A protein surface rich in arginine and lysine poses a particular chemical problem. Its long, flexible side chains offer charges to pair with, but water competes for every charge, and a binder must also fit the nonpolar patches between them. The site considered here is such a surface, formed largely by loops of a methionyl-tRNA formyltransferase from Actinomycetota.

Target sequence: MSPADQPRRIAFLGSPALAVPVLEALVGHGYEVPLVVTRADKRRGRGGELSPSPVKAAAQRLGLAVTDQVDELLEVGADVGVVVAFGRIIKPHVLTQVPLVNLHFSLLPRWRGAAPVERAILAGDHRTGVCLMDVAQELDTGGVYRRAEVEIGPDETLEELRSRLVALGTALLVDALHEGLGPPEPQVGEPTYAAKVDPAELRLDWARSAVELSRVVRLGRAWTTAAGRRLIVWRSRLGDGALEGPPGTLAGTSVATGQGSLELLEVQPEGRGRQAAEAWRRGARVADGEQLGR

The starting design is a 76-residue minibinder: MTKFDEFAEIAENLSPEELLKLVEAYFDSRDDGMYDDFLSSSENKELIEYYRSGELSPKQFLQYALFFLDDDDFDQ

In silico complex, binder last:
Amino acid sequence: MSPADQPRRIAFLGSPALAVPVLEALVGHGYEVPLVVTRADKRRGRGGELSPSPVKAAAQRLGLAVTDQVDELLEVGADVGVVVAFGRIIKPHVLTQVPLVNLHFSLLPRWRGAAPVERAILAGDHRTGVCLMDVAQELDTGGVYRRAEVEIGPDETLEELRSRLVALGTALLVDALHEGLGPPEPQVGEPTYAAKVDPAELRLDWARSAVELSRVVRLGRAWTTAAGRRLIVWRSRLGDGALEGPPGTLAGTSVATGQGSLELLEVQPEGRGRQAAEAWRRGARVADGEQLGR
Amino acid sequence: MTKFDEFAEIAENLSPEELLKLVEAYFDSRDDGMYDDFLSSSENKELIEYYRSGELSPKQFLQYALFFLDDDDFDQ
């Protein structure tokens, strides 16, 4: 279903924290938001209390109606629904009655799915972007109304890139709603898929290359062990060359890898705060030659 | 290769019940209790029924089911 040329009543569909600035911007630009659709409350980990999604918390703070029932969209007379990281099926009877547009953080058809920003970094992409697209039944397959590209910095973290993409996408969305969307263009090319990052992927496997490991570090919360204790690696840099010893061998703040070496810049030992890797080495009872990841 | 890629390669040859068991095993391997939460959610019950009815391909089902693990997008 095609969106109106000059929408005023905008439903919002989204769940995670990255979607919140988009919702806030719609309200801040004076759009009426008659309904926010988000996921049901759920626990954070085993035994935790049920908690609202970040989008639900924001909707409540903004005094907006919020539901976890997609079918309520049919009752509010929205000119268009804006979808950001919603991740729930939207059935044909809704798609045929409410025009929906999705803000997606990749250059489609590359990185369809849940984790487009993460996978762009992990793959070593030099460029990424945002697409504003039509919502189809198959995830992330709709035609594209607008796109914008950015370069990914070689040391840019997930947090930094995500913040830039959200800001870019928000501006793109607001401009498109003001100008009128026009017809979408079909996606062209071979798709790739951005599955959610598994927690096991954040564990640093020192047998991999330093280049690959640096990309995991850039996601944030990459971790290893040192003398049996957990160590988060927040920042790293490619070393000048290989180090002696098997993968994982520590020399100063540098670590041997399967190919090349990785210099640790900022770490967080278990039970401690983030600190410079040099400070960690001075305070830690971890000898040169210790093999990380044991 | 991601878990999605692994599951998607074999999913077309599985019955809905076989695929659901595979997804359960993956959730259980994470040892975080998310499968009980997945099954108890009305939205996920609806997703499962929509898949069982033939309205979703195995690949579409996997995409939506694995999104359930997404509530901690590095947002702590």

All structures and binding changes described here are computed by a model, and none is measured.

At the start, the binder's acidic D31, D37, E43, E46 and D70 form salt bridges with the target's R46, R43, R88, K91 and K196, respectively. The binder's aromatic Y50, Y64, F67 and F68 supply much of the packing. Each variant mutates the working design, meaning the best binder so far, and is compared with it.

We begin with D31→V in a loop and L69→A in helix 5, a pair that modelling places level with the working design. Valine cannot keep the salt bridge to target R46 and only grazes target G45, while position 69 trades a faint contact with target K196 for one with K42. The binder shifts, and its E43 and E46 each lose a contact. These interactions appear dispensable, at least in this combination.

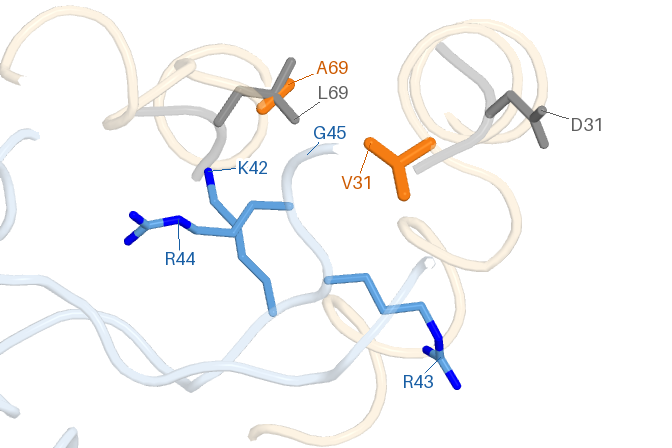
D31→V and L69→A near target K42, R43, R44 and G45, with the old binder laid onto the new pose, old side chains gray, new ones orange and target residues blue. Each close-up shows one of several predicted models, with close polar atoms joined by dashes; some don't hold up in repeat predictions, and the text doesn't count them.

The variant combining D37→P in helix 3 with Y50→F in helix 4 shows reduced predicted binding. Originally D37 pairs with target R43, and Y50 lies against target I89 and K91. Proline removes a charge and can disrupt a helix, while phenylalanine keeps the ring but drops the hydroxyl. The model cannot place this variant reliably, and either mutation could be responsible.

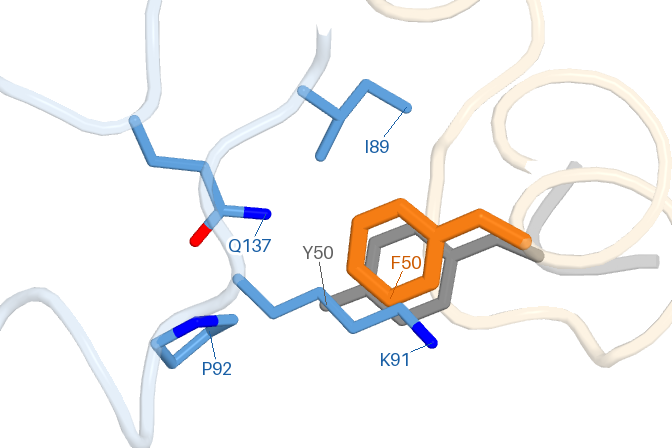
Y50→F with target I89, K91, P92 and Q137.

Next comes Y64→M in helix 5, predicted to be probably looser than the working design. The tyrosine rests on target G87, R88 and I89 and hydrogen-bonds to the backbone of target Q137. Methionine is hydrophobic but has neither a flat ring nor a hydroxyl, and no dependable pose emerges. Since this mutation stands alone, it suggests that the site needs the ring, the hydrogen bond or both.

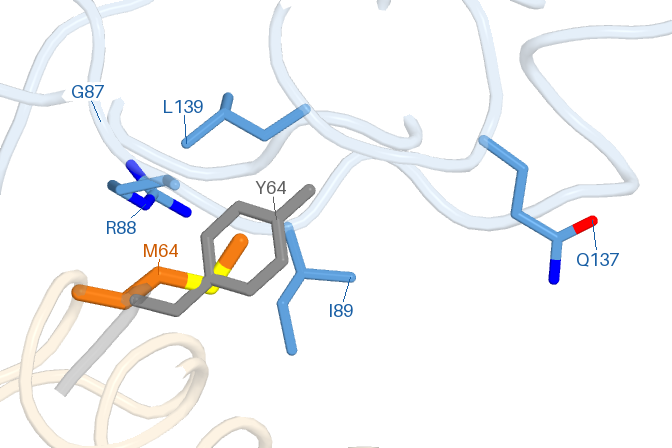
Y64→M with target G87, R88, I89, Q137 and L139.

Taken alone, E46→Q in helix 4 may well bind less tightly, according to the prediction. The glutamate both packs against target K91 and forms a salt bridge with it. Glutamine has nearly the same shape without the charge, and the binder's placement becomes uncertain. The missing charge is therefore the likely cause.

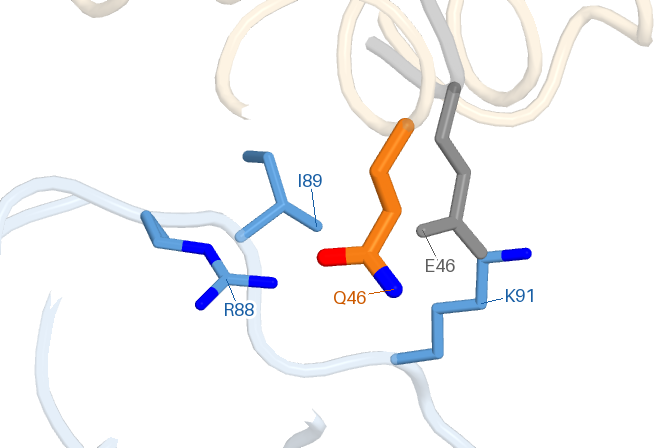
E46→Q with target R88, I89 and K91.

In the computational screen, F67→E in helix 5 is predicted to leave binding essentially unchanged. The phenylalanine packs against target G87, A114 and L139, whereas glutamate only brushes target K42, G87, A114 and K196. The pose moves, bringing binder D31 and D32 into polar contact with target R43, and binder Q76 onto target A17. These gains may offset the lost ring.

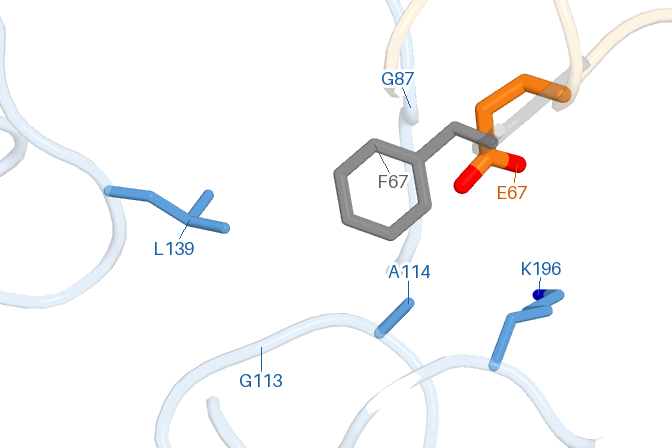
F67→E with target G87, G113, A114, L139 and K196.

With F67→D, the binder is expected to engage the target about as before. The pose shifts here too, and aspartate exchanges the ring's packing for a salt bridge with target K196. Position 67 seems to sit between a nonpolar patch and a positive charge, so it can accommodate quite different chemistries.

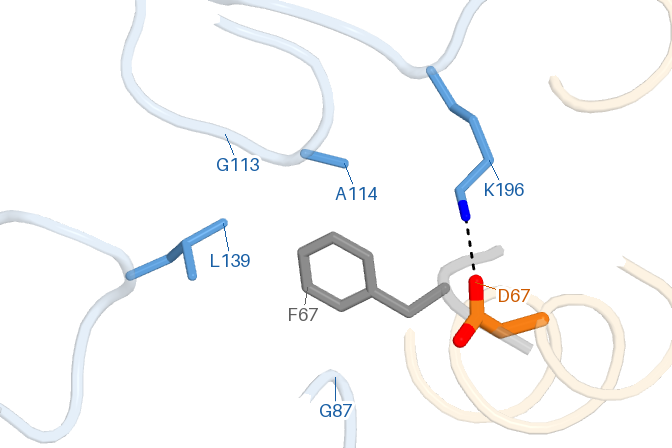
F67→D with target G87, G113, A114, L139 and K196.

Modelling D37→F together with Q76→E, at the binder's C-terminus, places the variant below the working design. Phenylalanine cannot reproduce the salt bridge to target R43. Glutamate might in principle suit target R221, which Q76 just reaches, but the pose is too uncertain to show such a pairing. This is the second setback involving D37, again with another mutation present.

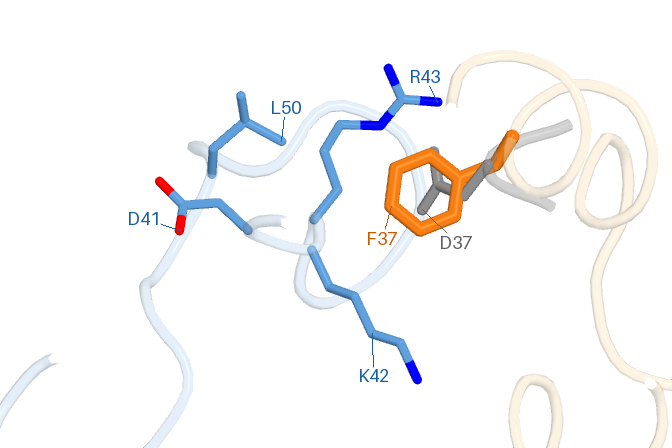
D37→F with target D41, K42, R43 and L50.

The variant carrying the loop mutation G33→T along with E46→D shows little change in predicted binding. Position 33 stays marginal, moving from the edge of target R46 to target R43 and G45. Aspartate, though shorter than glutamate, preserves both the packing and the salt bridge with target K91. Elsewhere, binder Q63 and Y64 gain packing, while D37 loses its salt bridge and Y50 leaves target K91. Set beside the glutamine variant, this suggests that charge matters more than length at position 46.

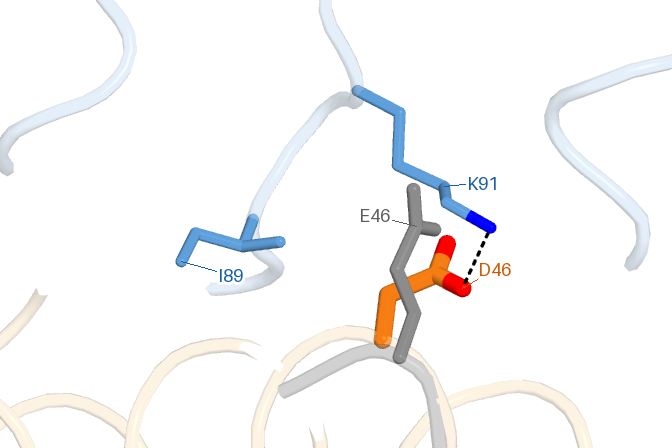
E46→D with target I89 and K91, the old binder laid onto the new pose.

The charge reversal E43→K in helix 4 is probably indistinguishable from the working design in predicted binding. The glutamate pairs with and packs on target R88, and also hydrogen-bonds to the backbone of target A40. Lysine finds no stable partner. The binder repositions, losing contacts at D37, L56 and Y64, but its Q63 now bonds to target E138 and its F67 backbone to that of target A114. A well-connected residue can apparently be replaced when another pose compensates.

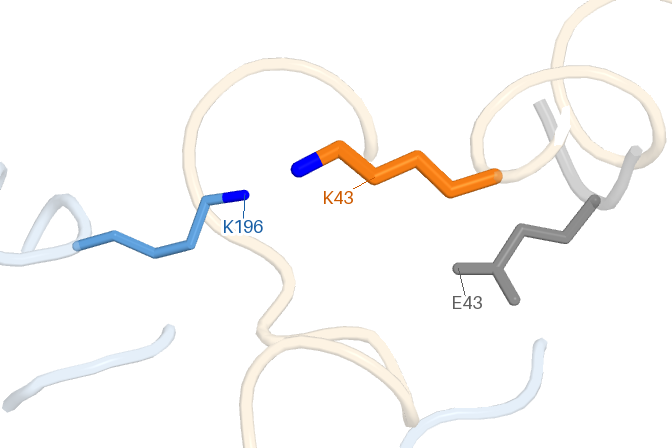
E43→K with target K196, the old binder laid onto the new pose.

Taken together, L47→S in helix 4 and F74→E in the C-terminal tail may well loosen binding, the model suggests. L47 only skims target I89, and F74 has no consistent target contact, yet the variant has no reliable pose. The original contacts do not explain this. Both mutations replace hydrophobic side chains with polar ones, which might disturb the binder's own packing.

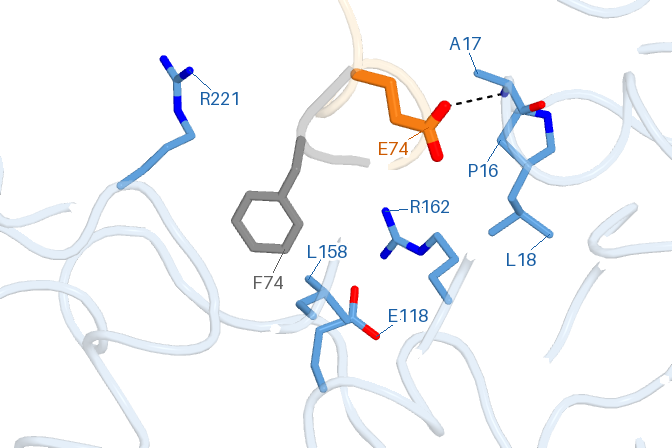
F74→E with target P16, A17, L18, E118, L158, R162 and R221.

In the screen, E24→K in helix 2 with L66→F in helix 5 is predicted to strengthen binding greatly, and this variant becomes the working design. Position 24 has no lasting target contact before or after, and position 66 goes from none to a glancing touch on target K196. The D37 salt bridge, the E43 hydrogen bond and the E46 packing all disappear. The contacts do not account for the gain. An effect on the binder's own helices is possible, but neither mutation can be credited separately.

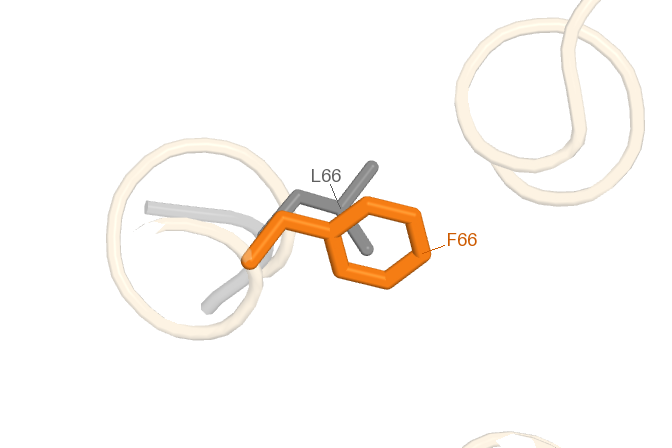
L66→F, with no target residue close enough to be drawn.

With Q63→H added in helix 5, the binder is expected to engage the target more readily, so this mutation is also carried forward. Glutamine packs only on target L139, while histidine keeps that contact and extends it to target G113 and A114. A compact, flat ring plausibly suits these small residues, which leave the backbone accessible. The salt bridge from binder D37 to target R43 also returns.

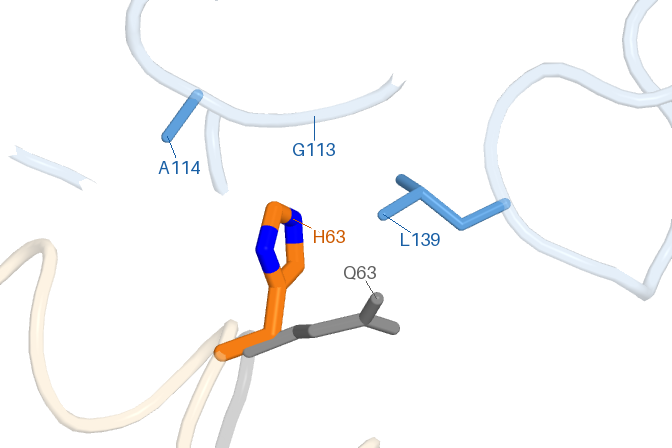
Q63→H with target G113, A114 and L139.

Modelling T2→A, near the N-terminus, places it level with the working design, which keeps its threonine. T2 packs against target D198, whereas alanine makes only light contacts with target R119, A195, K196 and E201. Binder Y26 takes over from K3 in hydrogen-bonding to target D198, and binder D73 settles on target P54. This edge of the interface seems able to swap contacts at little cost.

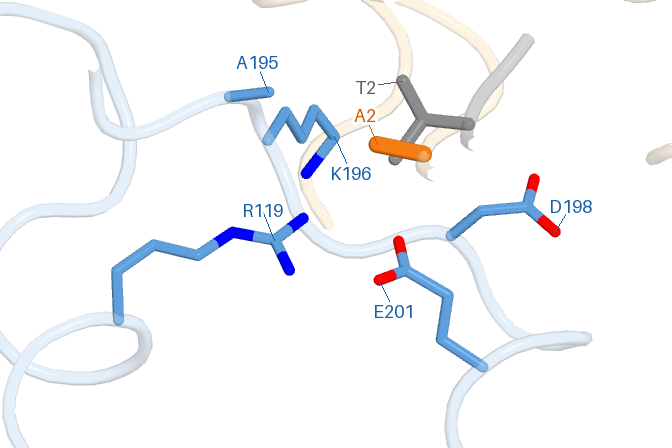
T2→A with target R119, A195, K196, D198 and E201.

The variant pairing D37→Y with F67→M shows weaker predicted binding. Tyrosine still packs on target R43 but replaces the salt bridge with a hydrogen bond to its backbone. Methionine retains the phenylalanine's contacts with target A114 and K196 but misses G87. The pose shifts, and new contacts with target Y193 and R46 come at the expense of hydrogen bonds to target Q69 and K42. The loss cannot be assigned to either mutation alone.

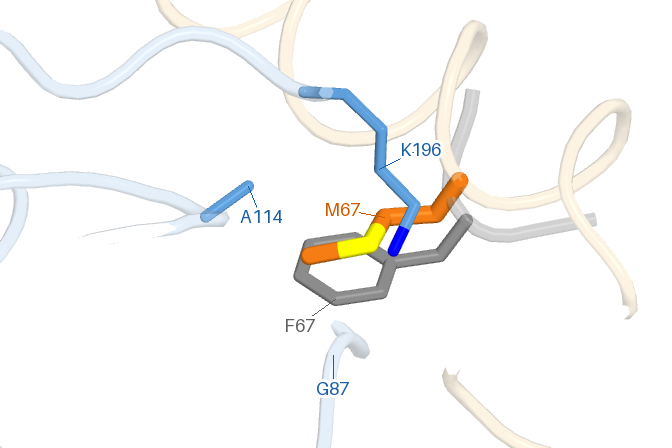
F67→M with target G87, A114 and K196.

The best design overall carries E24→K, Q63→H and L66→F. It has a confidently modelled interface and is predicted to bind far better than the start: MTKFDEFAEIAENLSPEELLKLVKAYFDSRDDGMYDDFLSSSENKELIEYYRSGELSPKQFLHYAFFFLDDDDFDQ

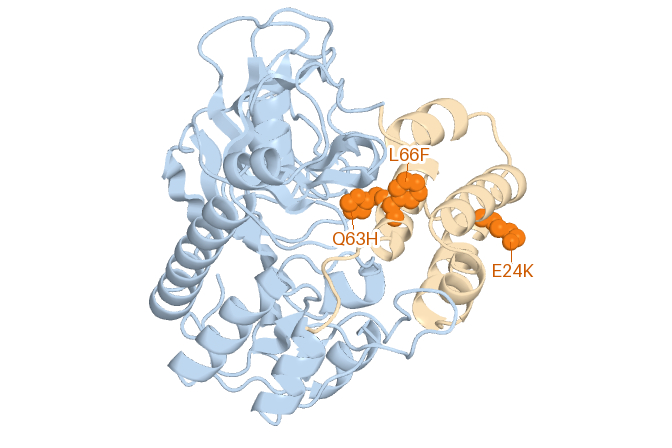
The final complex, with the target pale blue, the binder pale orange and side chains that differ from the start shown as orange spheres.

For this target, the predictions favor a core of rings surrounded by acidic side chains. In the binder, keep tyrosine at 64 against target G87, R88 and I89, and use histidine at 63 against target G113, A114 and L139. Binder Y50, F67 and F68 extend the packing, although position 67 tolerates an acid in the starting design. Retain K24 and F66 as a pair, even though their contacts do not explain their benefit.

Around that core, binder D37, E43, D70 and D73 pair with target R43, R88, K196 and R39, respectively, and binder F74 rests on the target's basic loop from K42 to R44. These charges are not equally necessary, since the predictions tolerate replacing D31 or E43 in the starting design. They favor an acid at 46, though it is not among the final design's main contacts. Avoid methionine at 64 and glutamine at 46. Be cautious about replacing D37, or making L47 and F74 polar, because each such variant is predicted to bind less well, although always with two mutations at once.